# Side-chain substitutions in a minibinder against a PTS IIA subunit

The site posed a problem of mixed chemistry: aromatic and aliphatic side chains lay among glutamates and exposed backbone, across both helices and loops. A binder had to cover the greasy surface without stranding polar groups away from water. The target was the PTS sugar transporter subunit IIA of Enterocloster aldenensis, possibly one domain of it, and the binder was a 91-residue miniprotein. All structures and binding effects were computed rather than measured, so experiments might disagree.

Target sequence: MLGIIATGHGNFATGMVSAVNLLAGGNPCVIPVDFEGTESEETLQRHLREAVDQLADCSSILFLTDILGGSPFKNAAVIKSAMENCSVLYGINLAMLVECVMRAQFPEQYEGNGWEESVRDILKSGMEMAGVF

Starting binder: SKEGRRRVGRLYKEAKDINRRDKREMRERRERGENPIPKTAAVFFVLSREVQLDEDGEEEAVYTVRLTILTVDKDGKVTTEITEETIHVPQ

Computed backbone of the complex, before any changes:
């Protein structure tokens, strides 16, 4: 089962989860981890590890982070380096999070896909929903 | 059974496939020097998920989903089609 951790600066993660709850039926399996301006990186890392522990029954974990090189991204990358079937996306948008939630809730359309293929498809789906009208 | 779950997943995937096809066609129009306005766009929502008992007293999830399809004609006029479904998924 896919576990999802959204993390970013300020209220990025909780704001994104609030939005996806409206778009995906109010029951997403996403754990938000905000990085507040007064928190240490050690506190952020502890909160991220606690989120991973909450997802112990998941076979894979995907971190959705706000910006490349930020503290949420860097700490997620450290955690990912010690885990199998774990990946970190950065620069995410709401459509990418919706894709993750839909895959977690309705996985039947994705049976047989490899992890690397699944992660790339999630990224592609989110980027395809971004554009100029 | 798994039929209800597969139906929700297929509807979401169909919306994505519509958008992918439209983006490909828009790119081809741009390469021909034509106006690259979207011709079709699709949006899928899960409006609600409620757990209830079926007629046999077993738990089921009831999903209400909406597929919205926007069409832009050759004159640039936008029309909207909305389809809503109620899908029962045994727990």
């Amino acid at each position: 089962m896919l576990g999802i951790i959204a993390t970013g600066h300020g209220n990025f993660a909780t704001g994104m989860v609030s939005a996806v709850n409206l778009l995906a039926g109010g029951n997403p399996c996403v754990i938000p981890v905000d990085f507040e301006g007064t928190e240490s990186e050690e506190t952020l890392q502890r909160h991220l590890r606690e989120a991973v522990d909450q997802l112990a029954d998941c076979s894979s974990i995907l971190f959705l982070t706000d910006i490349l090189g930020g503290s949420p991204f860097k700490n997620a990358a450290v955690i990912k380096s010690a885990m199998e079937n774990c990946s970190v996306l950065y620069g995410i948008n709401l459509a990418m999070l919706v894709e993750c939630v839909m895959r977690a809730q309705f996985p039947e359309q994705y049976e047989g896909n490899g992890w690397e293929e699944s992660v790339r498809d999630i990224l592609k789906s989110g980027m395809e929903m971004a554009g100029v009208f | 059974s798994k039929e209800g779950r597969r139906r929700v997943g297929r509807l979401y995937k169909e919306a994505k496939d519509i958008n992918r096809r439209d983006k490909r066609e828009m790119r081809e129009r741009r390469e021909r020097g034509e106006n690259p306005i979207p011709k079709t766009a699709a949006v899928f929502f899960v409006l609600s998920r409620e757990v209830q008992l079926d007629e046999d007293g077993e738990e089921e999830a009831v999903y209400t989903v909406r597929l919205t399809i926007l069409t832009v004609d050759k004159d640039g006029k936008v029309t909207t089609e909305i389809t809503e479904e109620t899908i029962h998924v045994p727990q």

## Step 1: V8I and N19T

Versus the running best, initially the starting design, V8I with N19T was predicted to bind better. In the binder's first helix, I8 kept valine's contact with target F106, while T19 settled against target M129, which asparagine had only grazed. Threonine's methyl group plausibly suited methionine, although neither substitution was tested alone. Elsewhere, binder K39 gained a hydrogen bond to the backbone of target F133, and binder R20 lost one to target S125. Both substitutions were carried forward.

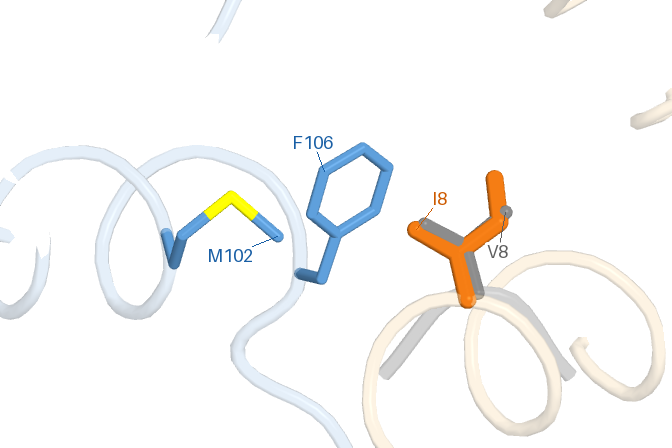
Binder V8I, with the old side chain in gray, the new in orange, and target M102 and F106 in blue. Throughout, dashed lines are the polar contacts of just the one model drawn; the text counts only contacts that most of the models share.

## Step 2: I8L and Y12I

Engineered into the running best, I8L and Y12I greatly loosened predicted binding. On the first helix, I8 had touched target F106, while Y12 had covered target V98, E99 and M102 and hydrogen-bonded to E99. The variant could not be placed reliably on the target. Losing tyrosine's ring and hydroxyl was a likely cause, though leucine may have contributed. Neither was kept.

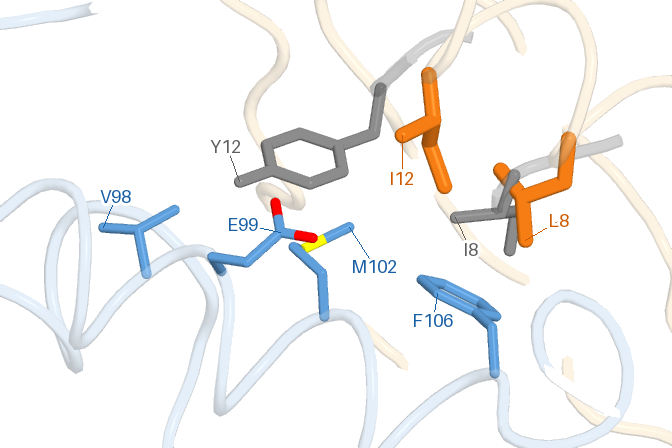
Binder Y12I and I8L beside target V98, E99, M102 and F106.

## Step 3: K13L and K16N

Against the target, the K13L and K16N form was predicted to perform on a par with the running best. Along the helix, L13 made fuller contact with target Q109, while N16 gave up lysine's salt bridge to target E99 and only skimmed the surface. Binder R20 regained its hydrogen bond to target S125. Either gains offset losses or the bridge mattered little. The pair was not retained.

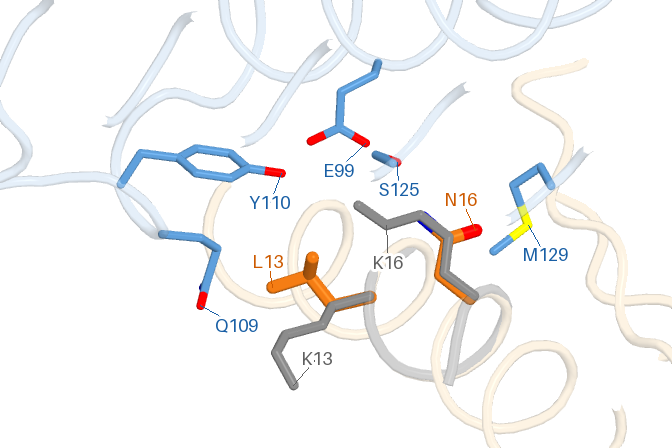
Binder K16N and K13L with target E99, Q109, Y110, S125 and M129.

## Step 4: Y12H

Versus the running best, Y12H was predicted to bind worse. Histidine preserved the hydrogen bond to target E99 and contact with target M102, but no longer lay against V98 or E99. This suggested that the hydrogen bond was insufficient without the coverage of tyrosine's larger ring. Y12 stayed.

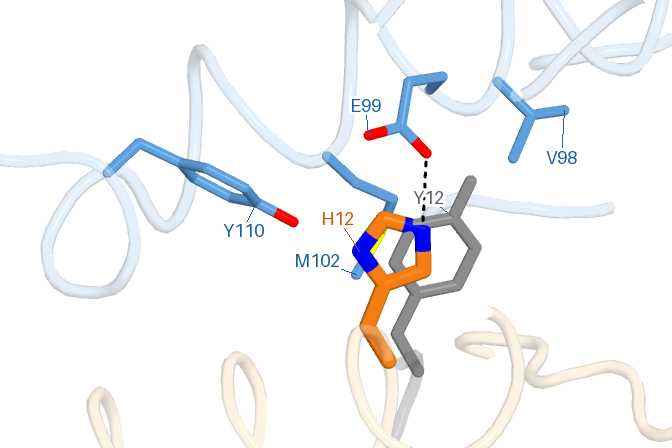
Binder Y12H near target V98, E99, M102 and Y110.

## Step 5: Y12A and R30A

Introduced into the running best, Y12A and R30A sharply weakened modelled binding, leaving no dependable structure of the complex. Alanine removed the ring and hydroxyl that had met target V98, E99 and M102. R30, farther along the binder helix, had merely brushed target V132, so Y12A seemed the likelier cause, though it was not isolated. Both were dropped.

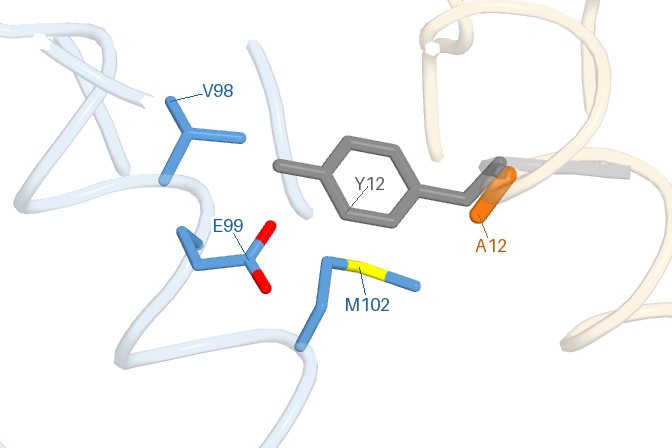
Binder Y12A opposite target V98, E99 and M102.

## Step 6: K16W

Against the target, the K16W form was computed to perform worse than the running best. Tryptophan exchanged the salt bridge to target E99 for contact with target S125 and M129, and binder R5 lost contact with target F106. Since the variant containing K16N had lost the same bridge without an overall penalty, the bulky indole may have been a poor fit at this partly polar spot. K16 was retained.

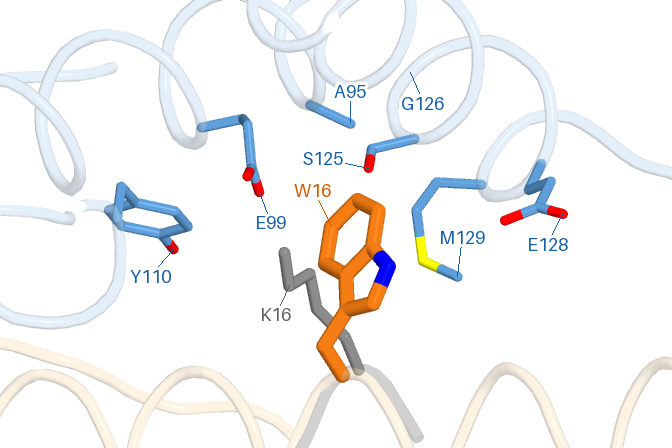
Binder K16W amid target E99, Y110, S125, E128 and M129.

## Step 7: R5Y

Versus the running best, R5Y was predicted to bind far worse, and no reliable binding arrangement emerged. Near the start of the helix, arginine had hydrogen-bonded to the backbone of target Q105, rested against target F106 and formed a salt bridge with target E108. A rigid, neutral ring presumably could not replace that combination of reach and charge. R5 stayed.

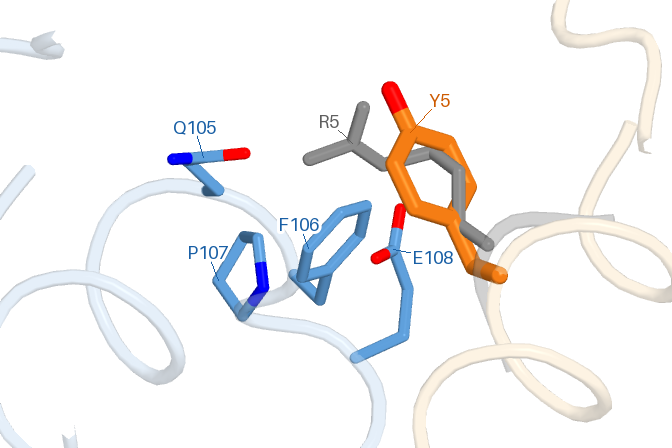
Binder R5Y alongside target Q105, F106, P107 and E108.

## Step 8: Y12R

Built into the running best, Y12R severely loosened predicted binding and left the binder's placement uncertain. Arginine could in principle have paired with target E99, but apparently could not stand in for an aromatic ring over the nonpolar V98 and M102 beside it. The substitution was discarded.

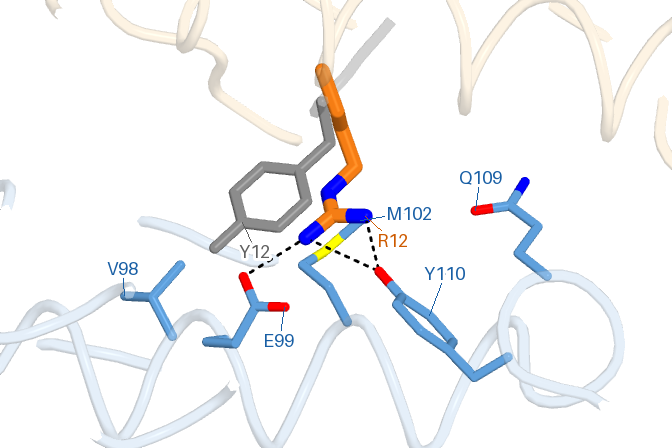
Binder Y12R with target V98, E99, M102, Q109 and Y110.

## Step 9: R10N and K39L

Against the target, the R10N and K39L form was predicted to fare worse than the running best. On the helix, N10 hydrogen-bonded to target Q109, which arginine had scarcely reached. In the first strand, L39 still touched target F133 but lost lysine's hydrogen bond to its backbone, and binder V72 also lost contact with F133. Those losses may have outweighed the new bond. Neither substitution advanced.

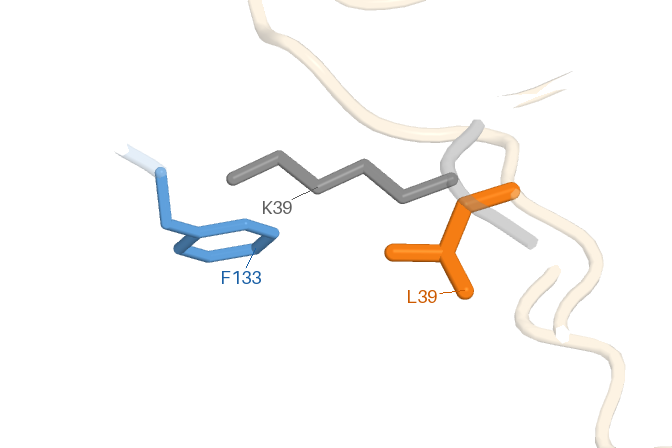
Binder K39L next to target F133.

## Step 10: K2R

Versus the running best, K2R was predicted to bind about equally well. In the binder's N-terminal loop, arginine maintained the salt bridge with target E111 but dropped lysine's contact with target E108. Either positive side chain appeared adequate, and K2 remained.

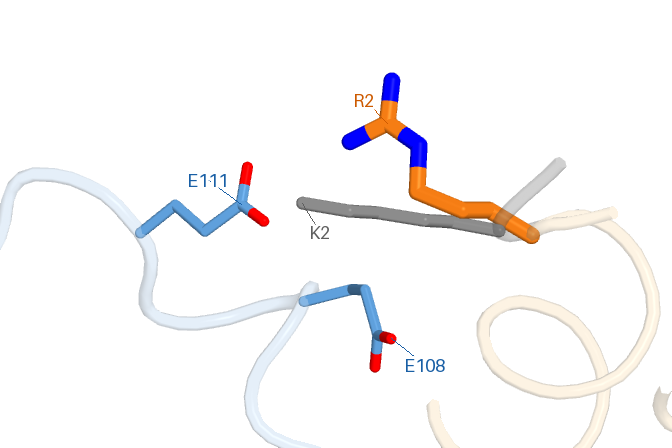
Binder K2R near target E108 and E111.

## Step 11: I8V and Y12R

Engineered into the running best, I8V and Y12R greatly weakened computed binding, with no trustworthy placement from which to read new contacts. Valine shortened the side chain facing target F106, and arginine replaced the ring over target V98, E99 and M102. Y12R alone had been similarly damaging and could account for the result. Both were set aside.

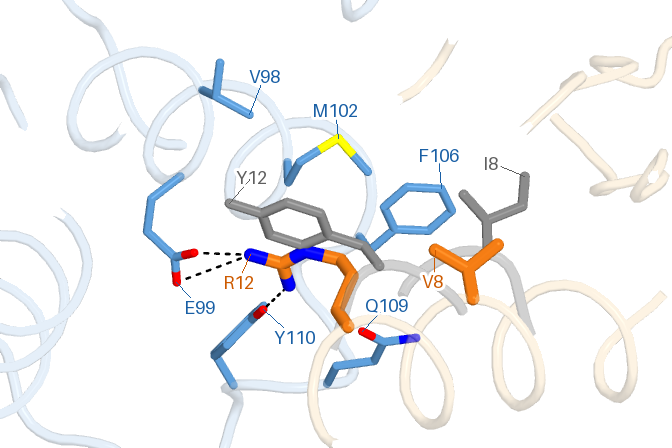
Binder Y12R and I8V facing target V98, E99, M102 and F106.

## Step 12: G9M and V46I

Against the target, the G9M and V46I form was predicted to perform better than the running best. G9 had offered a backbone hydrogen bond to target Q109, whereas M9 lay against target F106, Q109 and Y110. Methionine fits well against aromatic rings and favors helices more than glycine does, and either property could have helped.

In the first strand, I46 kept valine's contacts with target A24 and M102 and its backbone pairing with target L23, but lost the pairing with G25. Binder K2 also lost its salt bridge to target E111. Both substitutions were carried forward, their separate contributions unresolved.

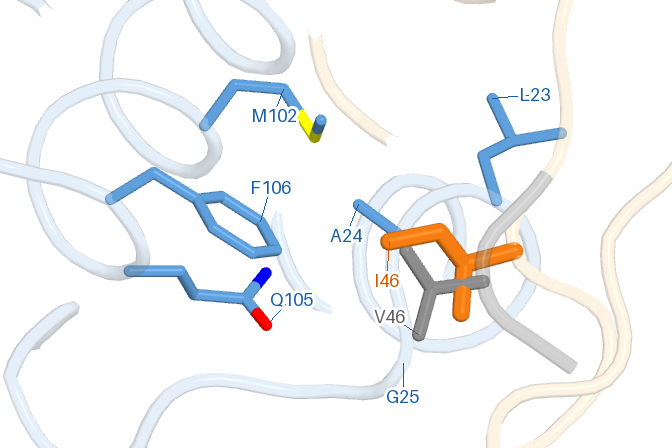
Binder V46I among target L23, A24, G25, M102 and F106.

## Step 13: M26R

Versus the running best, M26R was predicted to bind better. Methionine at this helix position had made no consistent contact, while arginine hydrogen-bonded to the backbone of target V132. Its length and donor groups probably suited a loop, where backbone carbonyls are often available. Binder M9 also gained contact with target M102, and binder L70 with target F133. M26R was kept.

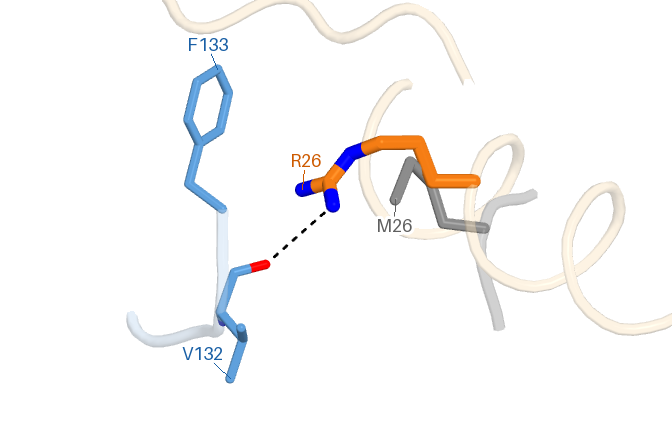
Binder M26R beside target V132 and F133.

## Step 14: Y63H and V72W

Introduced into the running best, Y63H and V72W drastically loosened predicted binding. Both sat in the binder's second strand. H63 lost tyrosine's contact with target F106. W72 still touched target F133, but binder K39 lost its hold on that residue, hydrogen bond included. The smaller ring may have left a gap while the larger one crowded its neighbors. Neither was adopted.

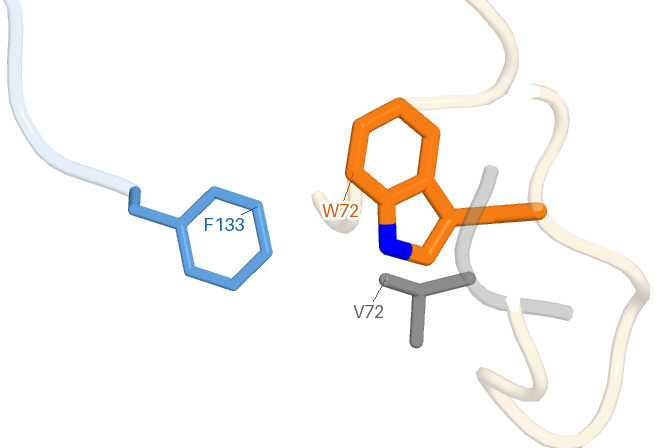
Binder V72W with target F133.

## Step 15: K13T and F45Q

Against the target, the K13T and F45Q form was predicted to outperform the running best. On the helix, T13 gave up lysine's glancing contact with target Y110. In the first strand, Q45 lay against target L23, as phenylalanine had. The contacts did not explain the improvement. Both substitutions were carried forward.

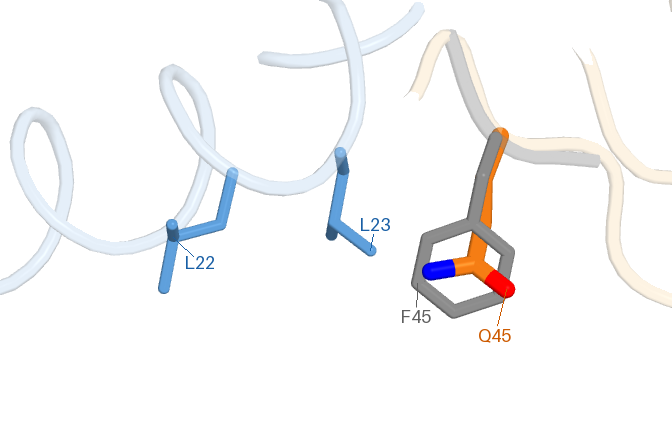
Binder F45Q near target L22 and L23.

## Step 16: R20N and R26F

Versus the running best, R20N with R26F was predicted to bind far worse. N20 made only a hydrogen bond to target E128, where arginine had provided packing and a salt bridge. F26 could not donate a hydrogen bond to the backbone of target V132 and made no lasting contact. Step 13 supported a role for R26, but the cost of R20N remained unseparated. Both helix arginines stayed.

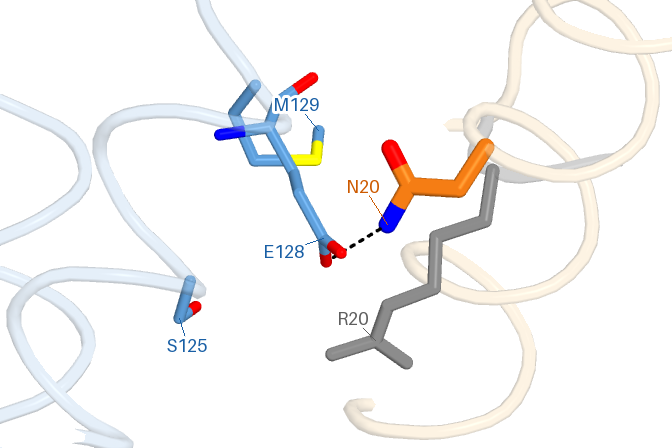
Binder R20N alongside target S125, E128 and M129.

## The final design

The overall best came from step 15 and was predicted to bind far better than the start, with a confidently modelled interface. It carried V8I, G9M, K13T, N19T, M26R, F45Q and V46I.

Final binder: SKEGRRRIMRLYTEAKDITRRDKRERRERRERGENPIPKTAAVFQILSREVQLDEDGEEEAVYTVRLTILTVDKDGKVTTEITEETIHVPQ

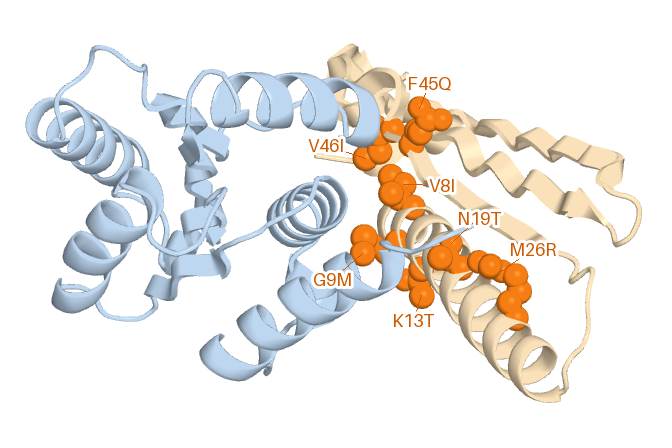
The final complex, with the target in pale blue, the binder in pale orange and side chains differing from the start as orange spheres.

## What this target wanted from a binder

The predictions most clearly favored tyrosine at binder position 12, covering target V98 and M102 while bonding to E99, and arginines at positions 5 and 26, reaching target E108 and the backbone of Q105 and V132. Single substitutions supported each preference.

Paired substitutions gave less direct support for surrounding target F106 with binder I8, M9, I46 and Y63, and for setting binder T19 against target M129. They also favored long, positive side chains at binder positions 20 and 39, for target E128 and the F133 backbone respectively.

The predictions disfavored every replacement tried for Y12, tyrosine at position 5, tryptophan at 16, and the combination of a smaller ring at 63 with a bulky residue at 72. Overall, they favored well-fitted nonpolar contacts flanked by long hydrogen-bond donors, and added bulk was no dependable substitute for that fit.